Minibinder against a DUF5678 domain protein: swap-by-swap notes

The residue that stands out at this site is a tryptophan on a strand of the target, a DUF5678 domain-containing protein from a Chloroflexota bacterium. Around it lie greasy side chains and a scatter of arginines. Every structure and binding outcome on this page is computed; none has been measured at the bench.

Target sequence: MQTIVVEPKVFEDLQREAQSQARNVNELVNETLANYLKARRHERIQDEIRAYIALHAKLKEKYLGEWVAIYEHQLVDHDPETINLYRRVRAKYGNAPVLIRQVEPEPDSIIWVRTPSTGKIVLIA
Starting design, a 94-residue minibinder: GIDIEVIFNDGNFKLKFEDDDTDFVIEGLNLDEFVEIVIEILRELAEKKGKDIDFDDIEIELHASKDDDEEFEAEKQIKKLIKFIKKLIEKILQ

Folding the sequences together gives this model.
């Protein structure tokens, strides 16, 4: 079991918020932290997608039709075959937020959309 | 849980793989490449979890981007293919 220290004022505010929602404060805190971490992971991938778009002109010159891996806003690997690239990226970067994508003539801007329940809105560029 | 989200349009697949500590996106897959990647993900999970793996806890959400009969039929066939792949890999682990 791991513990963290919460300032008394913050804990009191969390307790009031949980009561106003008719919820257990542990449930509220765990859900809030999980949502925050999920949002952070989403933003890291969106940053890599934006980096691919920014790099596209250079990637197109050298790697059109190949697969590229983008991590920390840089090209970190490439391969003509997605499965070979995937395996290397997984072996080297593990769980890191990596974008793998085929280099196409246009820099595409398809956005992943995730709704809170069951519905999903798909935006097609 | 383990969450694989897939969107496809006219044979182009976008896949997001997410588990407790992984966040990974692949864009631009055709069907054959998509199948290869799904198999590899399932193999990795089986290797990581060994006999503790529960394939029913692996959620693969697949959505067609278009609302027409051709895309609905493709969605249905791809869902059957994914279900078959999960059963096949589960049998290999027995």
């Amino acid at each position: 079991m791991q513990t963290i220290v919460v300032e008394p004022k913050v804990f009191e505010d969390l307790q009031r918020e949980a009561q106003s929602q008719a919820r257990n404060v542990n449930e509220l805190v765990n859900e809030t932290l999980a949502n925050y971490l999920k949002a952070r992971r989403h933003e890291r991938i969106q940053d890599e997608i934006r980096a691919y778009i920014a790099l596209h002109a250079k990637l197109k010159e050298k790697y059109l039709g190949e697969w590229v891996a983008i991590y920390e806003h840089q090209l970190v690997d490439h391969d003509p075959e997605t499965i070979n690239l995937y395996r290397r990226v997984r072996a080297k970067y593990g769980n890191a937020p990596v974008l793998i994508r085929q280099v196409e003539p246009e820099p595409d801007s398809i956005i992943w959309v995730r709704t809170p329940s069951t519905g999903k809105i798909v935006l097609i560029a | 849980g383990i969450d694989i989200e897939v969107i496809f349009n006219d044979g182009n697949f976008k896949l997001k793989f997410e588990d407790d500590d992984t966040d990974f996106v692949i864009e631009g897959l055709n069907l054959d490449e998509f199948v290869e990647i799904v198999i590899e993900i399932l193999r990795e999970l089986a290797e990581k979890k060994g006999k503790d793996i529960d394939f029913d806890d692996i959620e693969i959400e697949l959505h067609a981007s278009k609302d027409d009969d051709e895309e609905f039929e493709a969605e249905k066939q791809i869902k059957k293919l994914i279900k078959f792949i999960k059963k096949l890999i589960e049998k290999i682990l027995q």

The tryptophan is Trp112. In the starting model, the binder's strand 3 runs alongside the target strand holding Val98, Ile100 and Gln102, joined to it backbone to backbone. Binder strands 1 and 2 cover Trp112, and binder helix 1 lies over the target helix that carries Thr82, Ile83, Tyr86, Arg87 and Arg90. Each mutant below is built on the incumbent, the best design so far, and compared with it.

Mutant 1. Ile26→Val and His63→Phe, when placed in the incumbent, are predicted to shift binding unfavorably, and by a lot. The incumbent stays. Ile26, on binder strand 3, rests on target Tyr86 and Ile100; His63, on strand 4, has no steady target contact. The model finds no reliable placement for the altered complex, so the new contacts can't be read and the cause stays open.

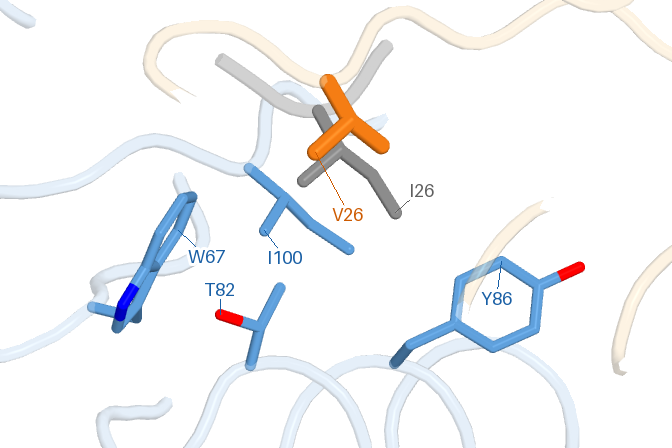
Ile26→Val beside target residues Trp67, Thr82, Tyr86 and Ile100, with the old side chain gray, the new one orange and the target's residues blue. The close-ups each come from a single predicted structure, whose polar contacts are dashed; only those that persist from model to model count as bonds in the text.

Mutant 2. Under Asp21→Tyr and Glu44→Lys, the predicted affinity moves sharply downward, and the incumbent stays. Asp21, in a binder loop, hydrogen-bonds target Asn95. Glu44, on helix 1, hydrogen-bonds Tyr86 and forms a salt bridge with Arg90. No trustworthy pose comes back. One inference is that a positive lysine suits a spot beside Arg90 poorly, though the two swaps can't be separated.

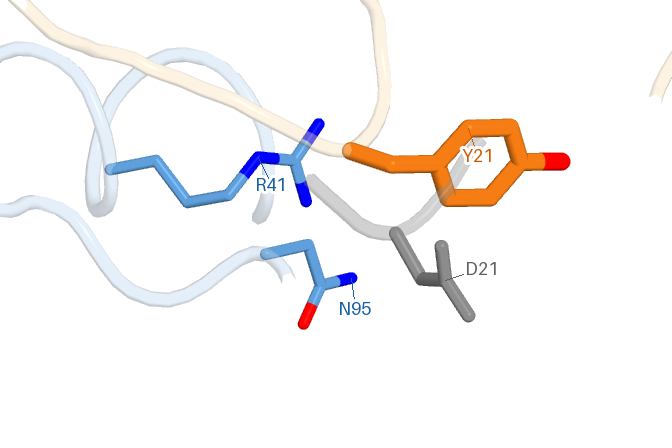
Asp21→Tyr near target residues Arg41 and Asn95.

Mutant 3. Evaluated: Glu27→Ala with Gly28→Arg. This binder is predicted to bind more weakly than the incumbent, which stays. Glu27, on strand 3, pairs with target Arg101 and shares backbone bonds with Ile100 and Gln102; alanine keeps only the Ile100 bond. Arg28 reaches target Glu104 but sits close to Arg101, a like charge. The pose shifts: Val25 loses Leu99, while Asn9 and Asn12 pick up Trp112. Losing the acid's charge pairing probably costs something, but the swaps come together.

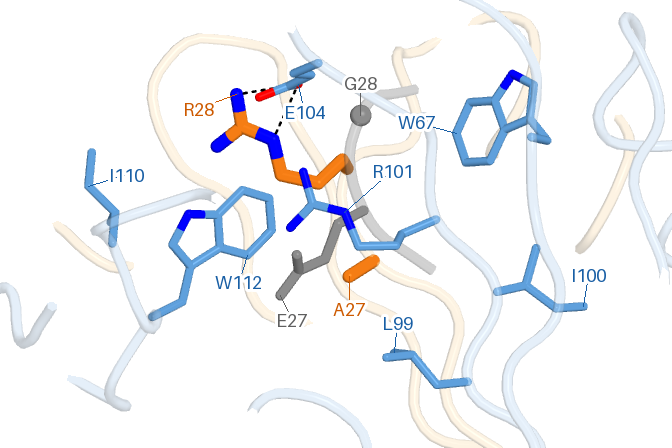
Glu27→Ala and Gly28→Arg with target residues Trp67, Leu99, Ile100, Arg101, Glu104, Ile110 and Trp112.

Mutant 4. Looking at Asp21→Ala and Glu40→Met, the predicted binding verdict is strongly unfavorable, and the incumbent stays. Asp21 again stands to lose its hydrogen bond to target Asn95. Glu40, on helix 1, touches Ile83 and Tyr86 and forms a salt bridge with Arg87. Neither replacement can carry a charge or stand in for those polar links, which may matter here, but the model offers no dependable pose to check.

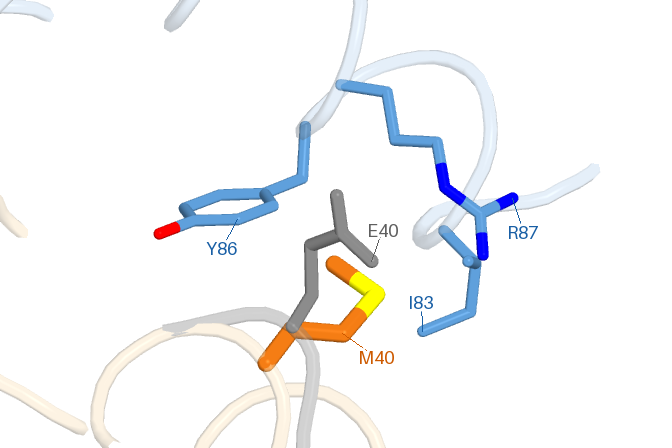
Glu40→Met near target residues Ile83, Tyr86 and Arg87.

Mutant 5. Versus the incumbent, Lys14→Ser with Thr22→Ser is predicted to bind better, and it becomes the new incumbent. On strand 2, Lys14 hydrogen-bonds the backbone of target Ile110; serine drops that bond but still touches Trp112. On strand 3, Ser22 keeps contact with Asn95 without the threonine's hydrogen bond. The pose shifts, and Ile7 and Glu27 now meet Ile110 while Asp23 bonds the backbone of His42. Perhaps the smaller side chains let the complex settle into these contacts.

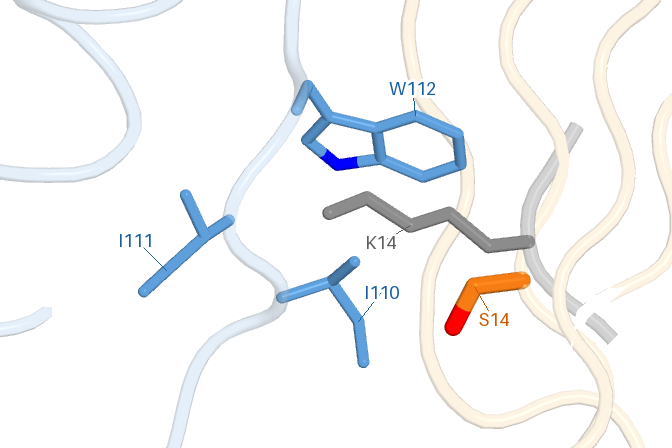
Lys14→Ser near target residues Ile110, Ile111 and Trp112.

Mutant 6. Lys16→Tyr, Phe24→Tyr and Ile26→Val, when placed in the incumbent, are predicted to shift binding favorably, and the trio is carried forward. On strand 2, Tyr16 keeps the hydrogen bond to target His42 and the contact with Trp112, and adds Ile45 and Ile121. On strand 3, Tyr24 stays against Tyr86 and Arg90 and gains a hydrogen bond to Tyr86, while Val26 keeps both of isoleucine's contacts. An aromatic ring plausibly suits the greasy patch around Trp112 better than lysine does, though no swap is tested alone.

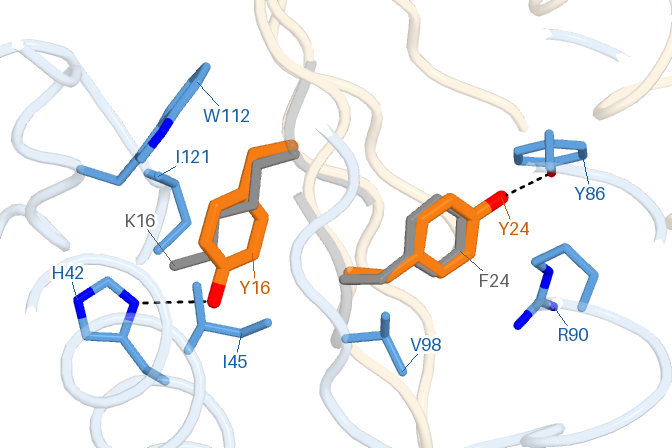
Lys16→Tyr and Phe24→Tyr with target residues His42, Ile45, Tyr86, Arg90, Val98, Trp112 and Ile121.

Mutant 7. Under Val25→Ala and Gly28→Arg, the predicted affinity moves downward, and the incumbent stays. Val25, in the middle of strand 3, touches target Ile45, Leu99 and Trp112. Alanine keeps Ile45 and the backbone bonds to Val98 and Ile100 but loses the other two. Ser14 also leaves Trp112. Arg28 pairs with Glu104, again close to Arg101. The likeliest reading is that alanine is too small to fill the space valine occupies, though Arg28 may share the blame.

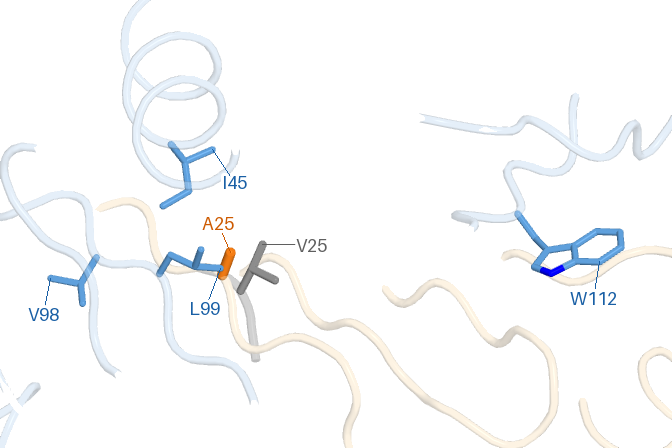
Val25→Ala with target residues Ile45, Val98, Leu99 and Trp112.

Mutant 8. Evaluated: Glu44→Arg with Glu61→Trp. This binder is predicted to bind far more weakly than the incumbent, which stays. On helix 1, Glu44 bonds target Tyr86 and pairs with Arg90; arginine loses both links and puts a second positive charge beside Arg90. On strand 4, Glu61 has a salt bridge with Lys120, and tryptophan only grazes that residue. Repulsion at Arg90 is a reasonable inference, but Glu61 changes at the same time.

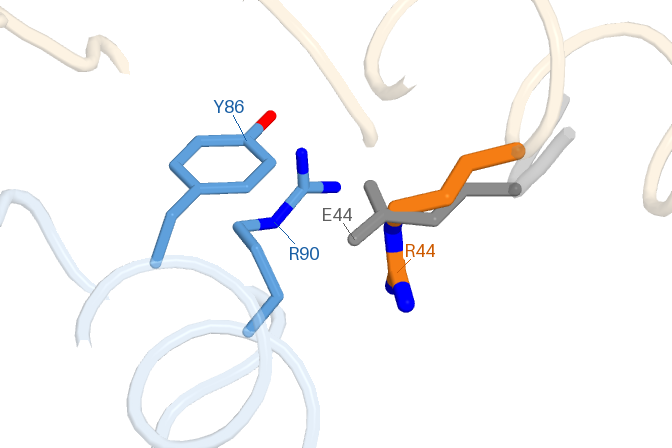
Glu44→Arg near target residues Tyr86 and Arg90.

Mutant 9. Looking at Glu27→Leu and Ile37→Trp, the predicted binding verdict is heavily unfavorable, so the incumbent stays. Leu27 keeps target Leu99 and gains Ile49, but gives up the salt bridge with Arg101 and the hydrogen bonds to Ser109 and Trp112. On helix 1, Trp37 actually gains contacts, including a hydrogen bond to Thr82. A greasy side chain can't replace an acid's polar links, which probably weighs on the result.

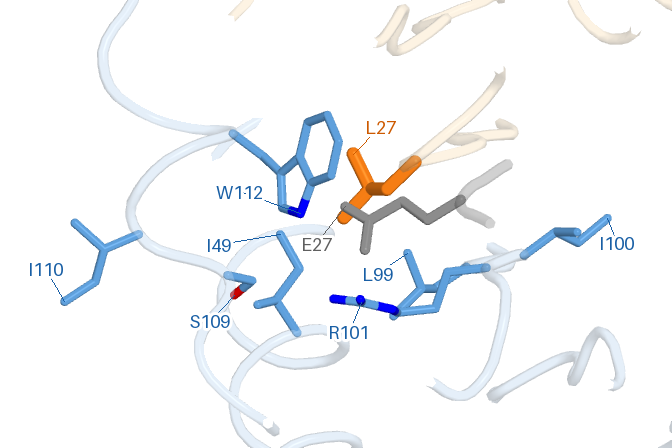
Glu27→Leu with target residues Ile49, Leu99, Ile100, Arg101, Ser109, Ile110 and Trp112.

Mutant 10. Versus the incumbent, Glu27→Tyr with Ile37→Val is predicted to bind much worse, and the incumbent stays. Tyr27 lies against target Arg101 and Ile110 and keeps the backbone bond to Ile100, but the salt bridge and the bonds to Gln102, Ser109 and Trp112 go. Val37 keeps Tyr86 and loses Thr82. As before, the missing negative charge opposite Arg101 is the plainest suspect, not a proven one.

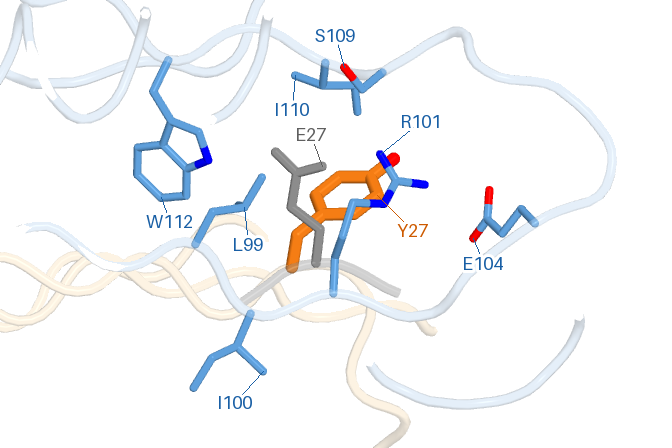
Glu27→Tyr with target residues Leu99, Ile100, Arg101, Glu104, Ser109, Ile110 and Trp112.

Mutant 11. Asp21→Glu and Asp23→Ala, when placed in the incumbent, are predicted to shift binding favorably, and the pair is carried forward. Glu21 keeps the loop's hydrogen bond to target Asn95. At the start of strand 3, Asp23 has a salt bridge with Arg41, which Ala23 gives up for light brushes with its surroundings. Asp19 also loses a backbone bond to Arg41. The contacts show losses and no clear gain, so they don't explain the improvement.

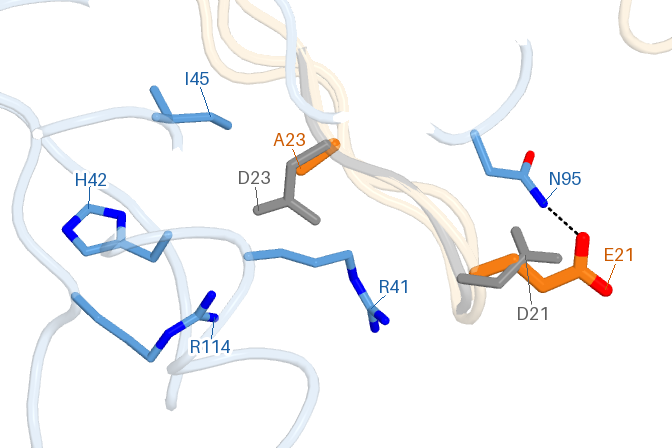
Asp23→Ala and Asp21→Glu with target residues Arg41, His42, Ile45, Asn95 and Arg114.

Mutant 12. Under Asp19→Glu and Glu21→Ala, the predicted affinity drops a long way, and the incumbent stays. On strand 2, Glu19 gains a salt bridge with target Arg90. In the loop, Ala21 loses the hydrogen bond to Asn95. The pose shifts, taking Ile7 off Ile110 and Leu123 and Glu5 off Ile121. Alanine has no polar group to offer Asn95, which may contribute to the loss.

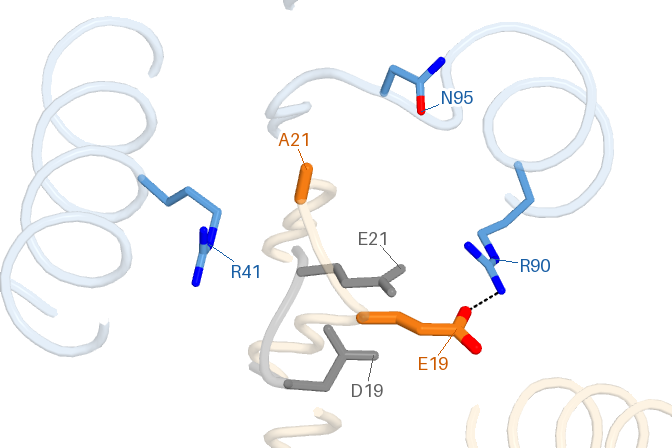
Glu21→Ala and Asp19→Glu with target residues Arg41, Arg90 and Asn95.

Mutant 13. Evaluated: Ala23→Val with Leu29→Met. This binder is predicted to bind more weakly than the incumbent, which stays. Val23 makes fuller contact with target Arg41, Ile45 and Pro97 than alanine does. Farther along strand 3, Met29 keeps Trp67 but loses Thr82, and Tyr16 comes away from Ile121. More contact at position 23 doesn't bring a better prediction, and the contacts alone don't settle which swap is responsible.

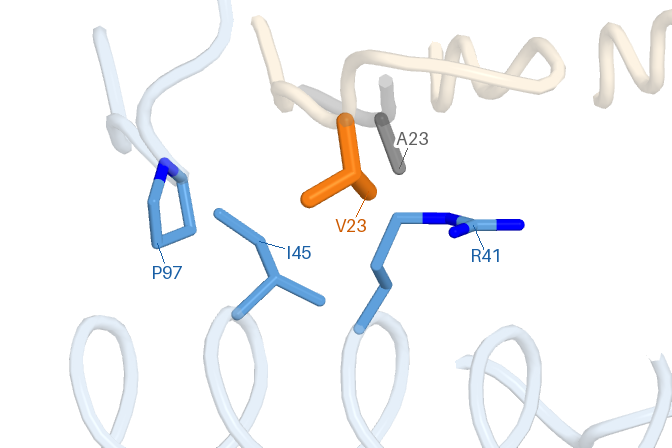
Ala23→Val near target residues Arg41, Ile45 and Pro97.

Mutant 14. Looking at Asp19→Ser, Asp20→Glu and Glu33→Ala, the predicted binding verdict is unfavorable by a wide margin, and the incumbent stays. Asp19 only skims target Lys38 and Arg41, Asp20 bonds Arg41 through its backbone, and Glu33, on helix 1, hydrogen-bonds Thr82. Alanine can't make that last bond, a possible factor, but the model settles on no credible pose.

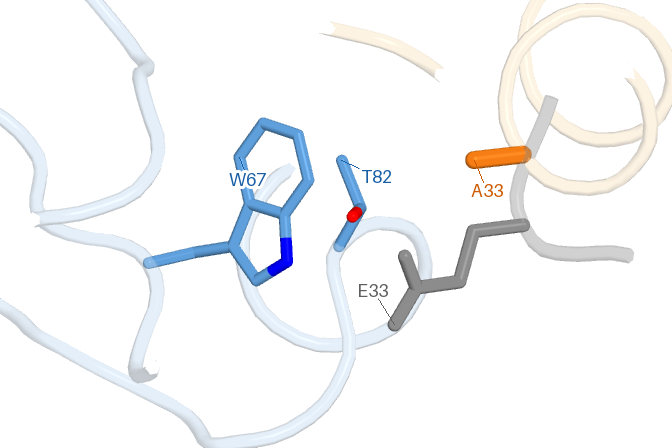
Glu33→Ala near target residues Trp67 and Thr82.

Mutant 15. Versus the incumbent, Glu21→Tyr with Ser22→Pro is predicted to bind far worse, and the incumbent stays. Tyr21 trades the hydrogen bond to target Asn95 for one to Arg44 and contact with Leu37, while Pro22 still touches Asn95. Elsewhere, Tyr16 loses its bond to His42 and Glu18 switches its salt bridge from Arg114 to Arg41. Proline's rigidity may disturb the strand's start, though tyrosine could equally be at fault.

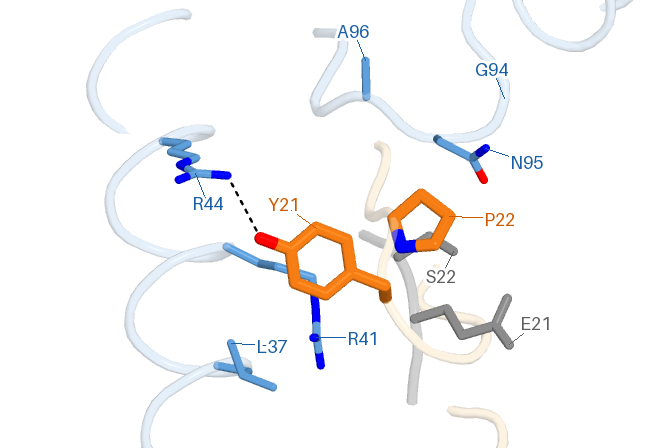
Glu21→Tyr and Ser22→Pro with target residues Leu37, Arg41, Arg44, Gly94, Asn95 and Ala96.

Mutant 16. Glu5→Asp, Tyr16→Arg and Glu40→Gln, when placed in the incumbent, are predicted to shift binding unfavorably, and the incumbent stays. Asp5 still touches target Ile121. Arg16 keeps Trp112 and Ile121 but loses the hydrogen bond to His42. Gln40 keeps its neighbors but not the salt bridge with Arg87, since it carries no charge. Glu18 also loses Arg114. The loss of charge pairing is a fair inference, shared among three swaps.

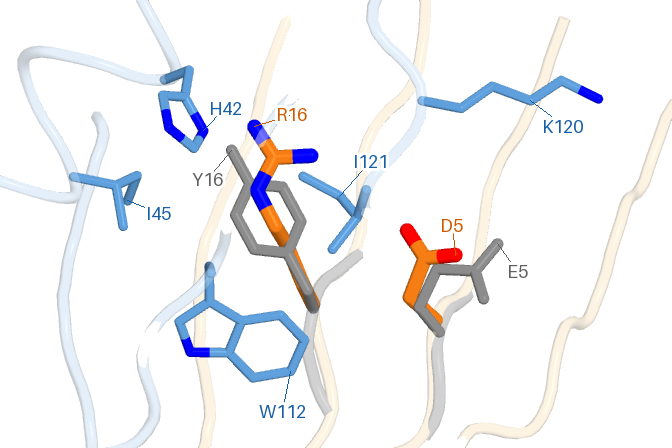
Tyr16→Arg and Glu5→Asp with target residues His42, Ile45, Trp112, Lys120 and Ile121.

The best design overall is the one from mutant 11, which also carries the swaps of mutants 5 and 6. It is predicted to bind far better than the starting design.

Final design: GIDIEVIFNDGNFSLYFEDDESAYVVEGLNLDEFVEIVIEILRELAEKKGKDIDFDDIEIELHASKDDDEEFEAEKQIKKLIKFIKKLIEKILQ

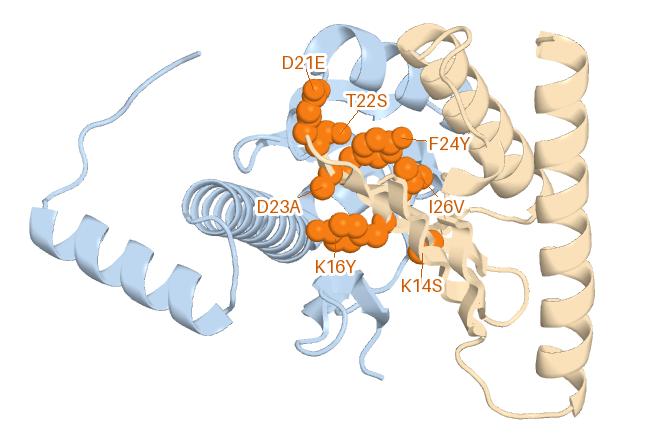
The whole final complex, with the target pale blue, the binder pale orange and the side chains that differ from the start shown as orange spheres.

What this target wants from a binder

The predictions favor a binder strand paired with the target's Val98–Gln102 strand, with acids placed to meet the arginines around it. Position 27 is best left as glutamate, facing Arg101: alanine, leucine and tyrosine all fare worse, each alongside another swap. Glutamate also looks right at 44, opposite Tyr86 and Arg90, where lysine and arginine both come with large losses, and at 40, opposite Arg87.

Around Trp112, the favored design uses valine at 25, a small serine at 14 and tyrosine at 16, which also reaches His42 and Ile121. Position 21 wants an acid that can bond Asn95; alanine and tyrosine both accompany steep losses there. Position 23 does well as alanine, for reasons the contacts don't show. Valine at 26 appears in both a poor mutant and a good one, so that swap alone doesn't predict the outcome.

The things to avoid are positive charge beside Arg90, a shrunken side chain at 25 and, more tentatively, arginine at 28 or proline at 22. Since every mutant combines swaps, these are leanings to test one at a time.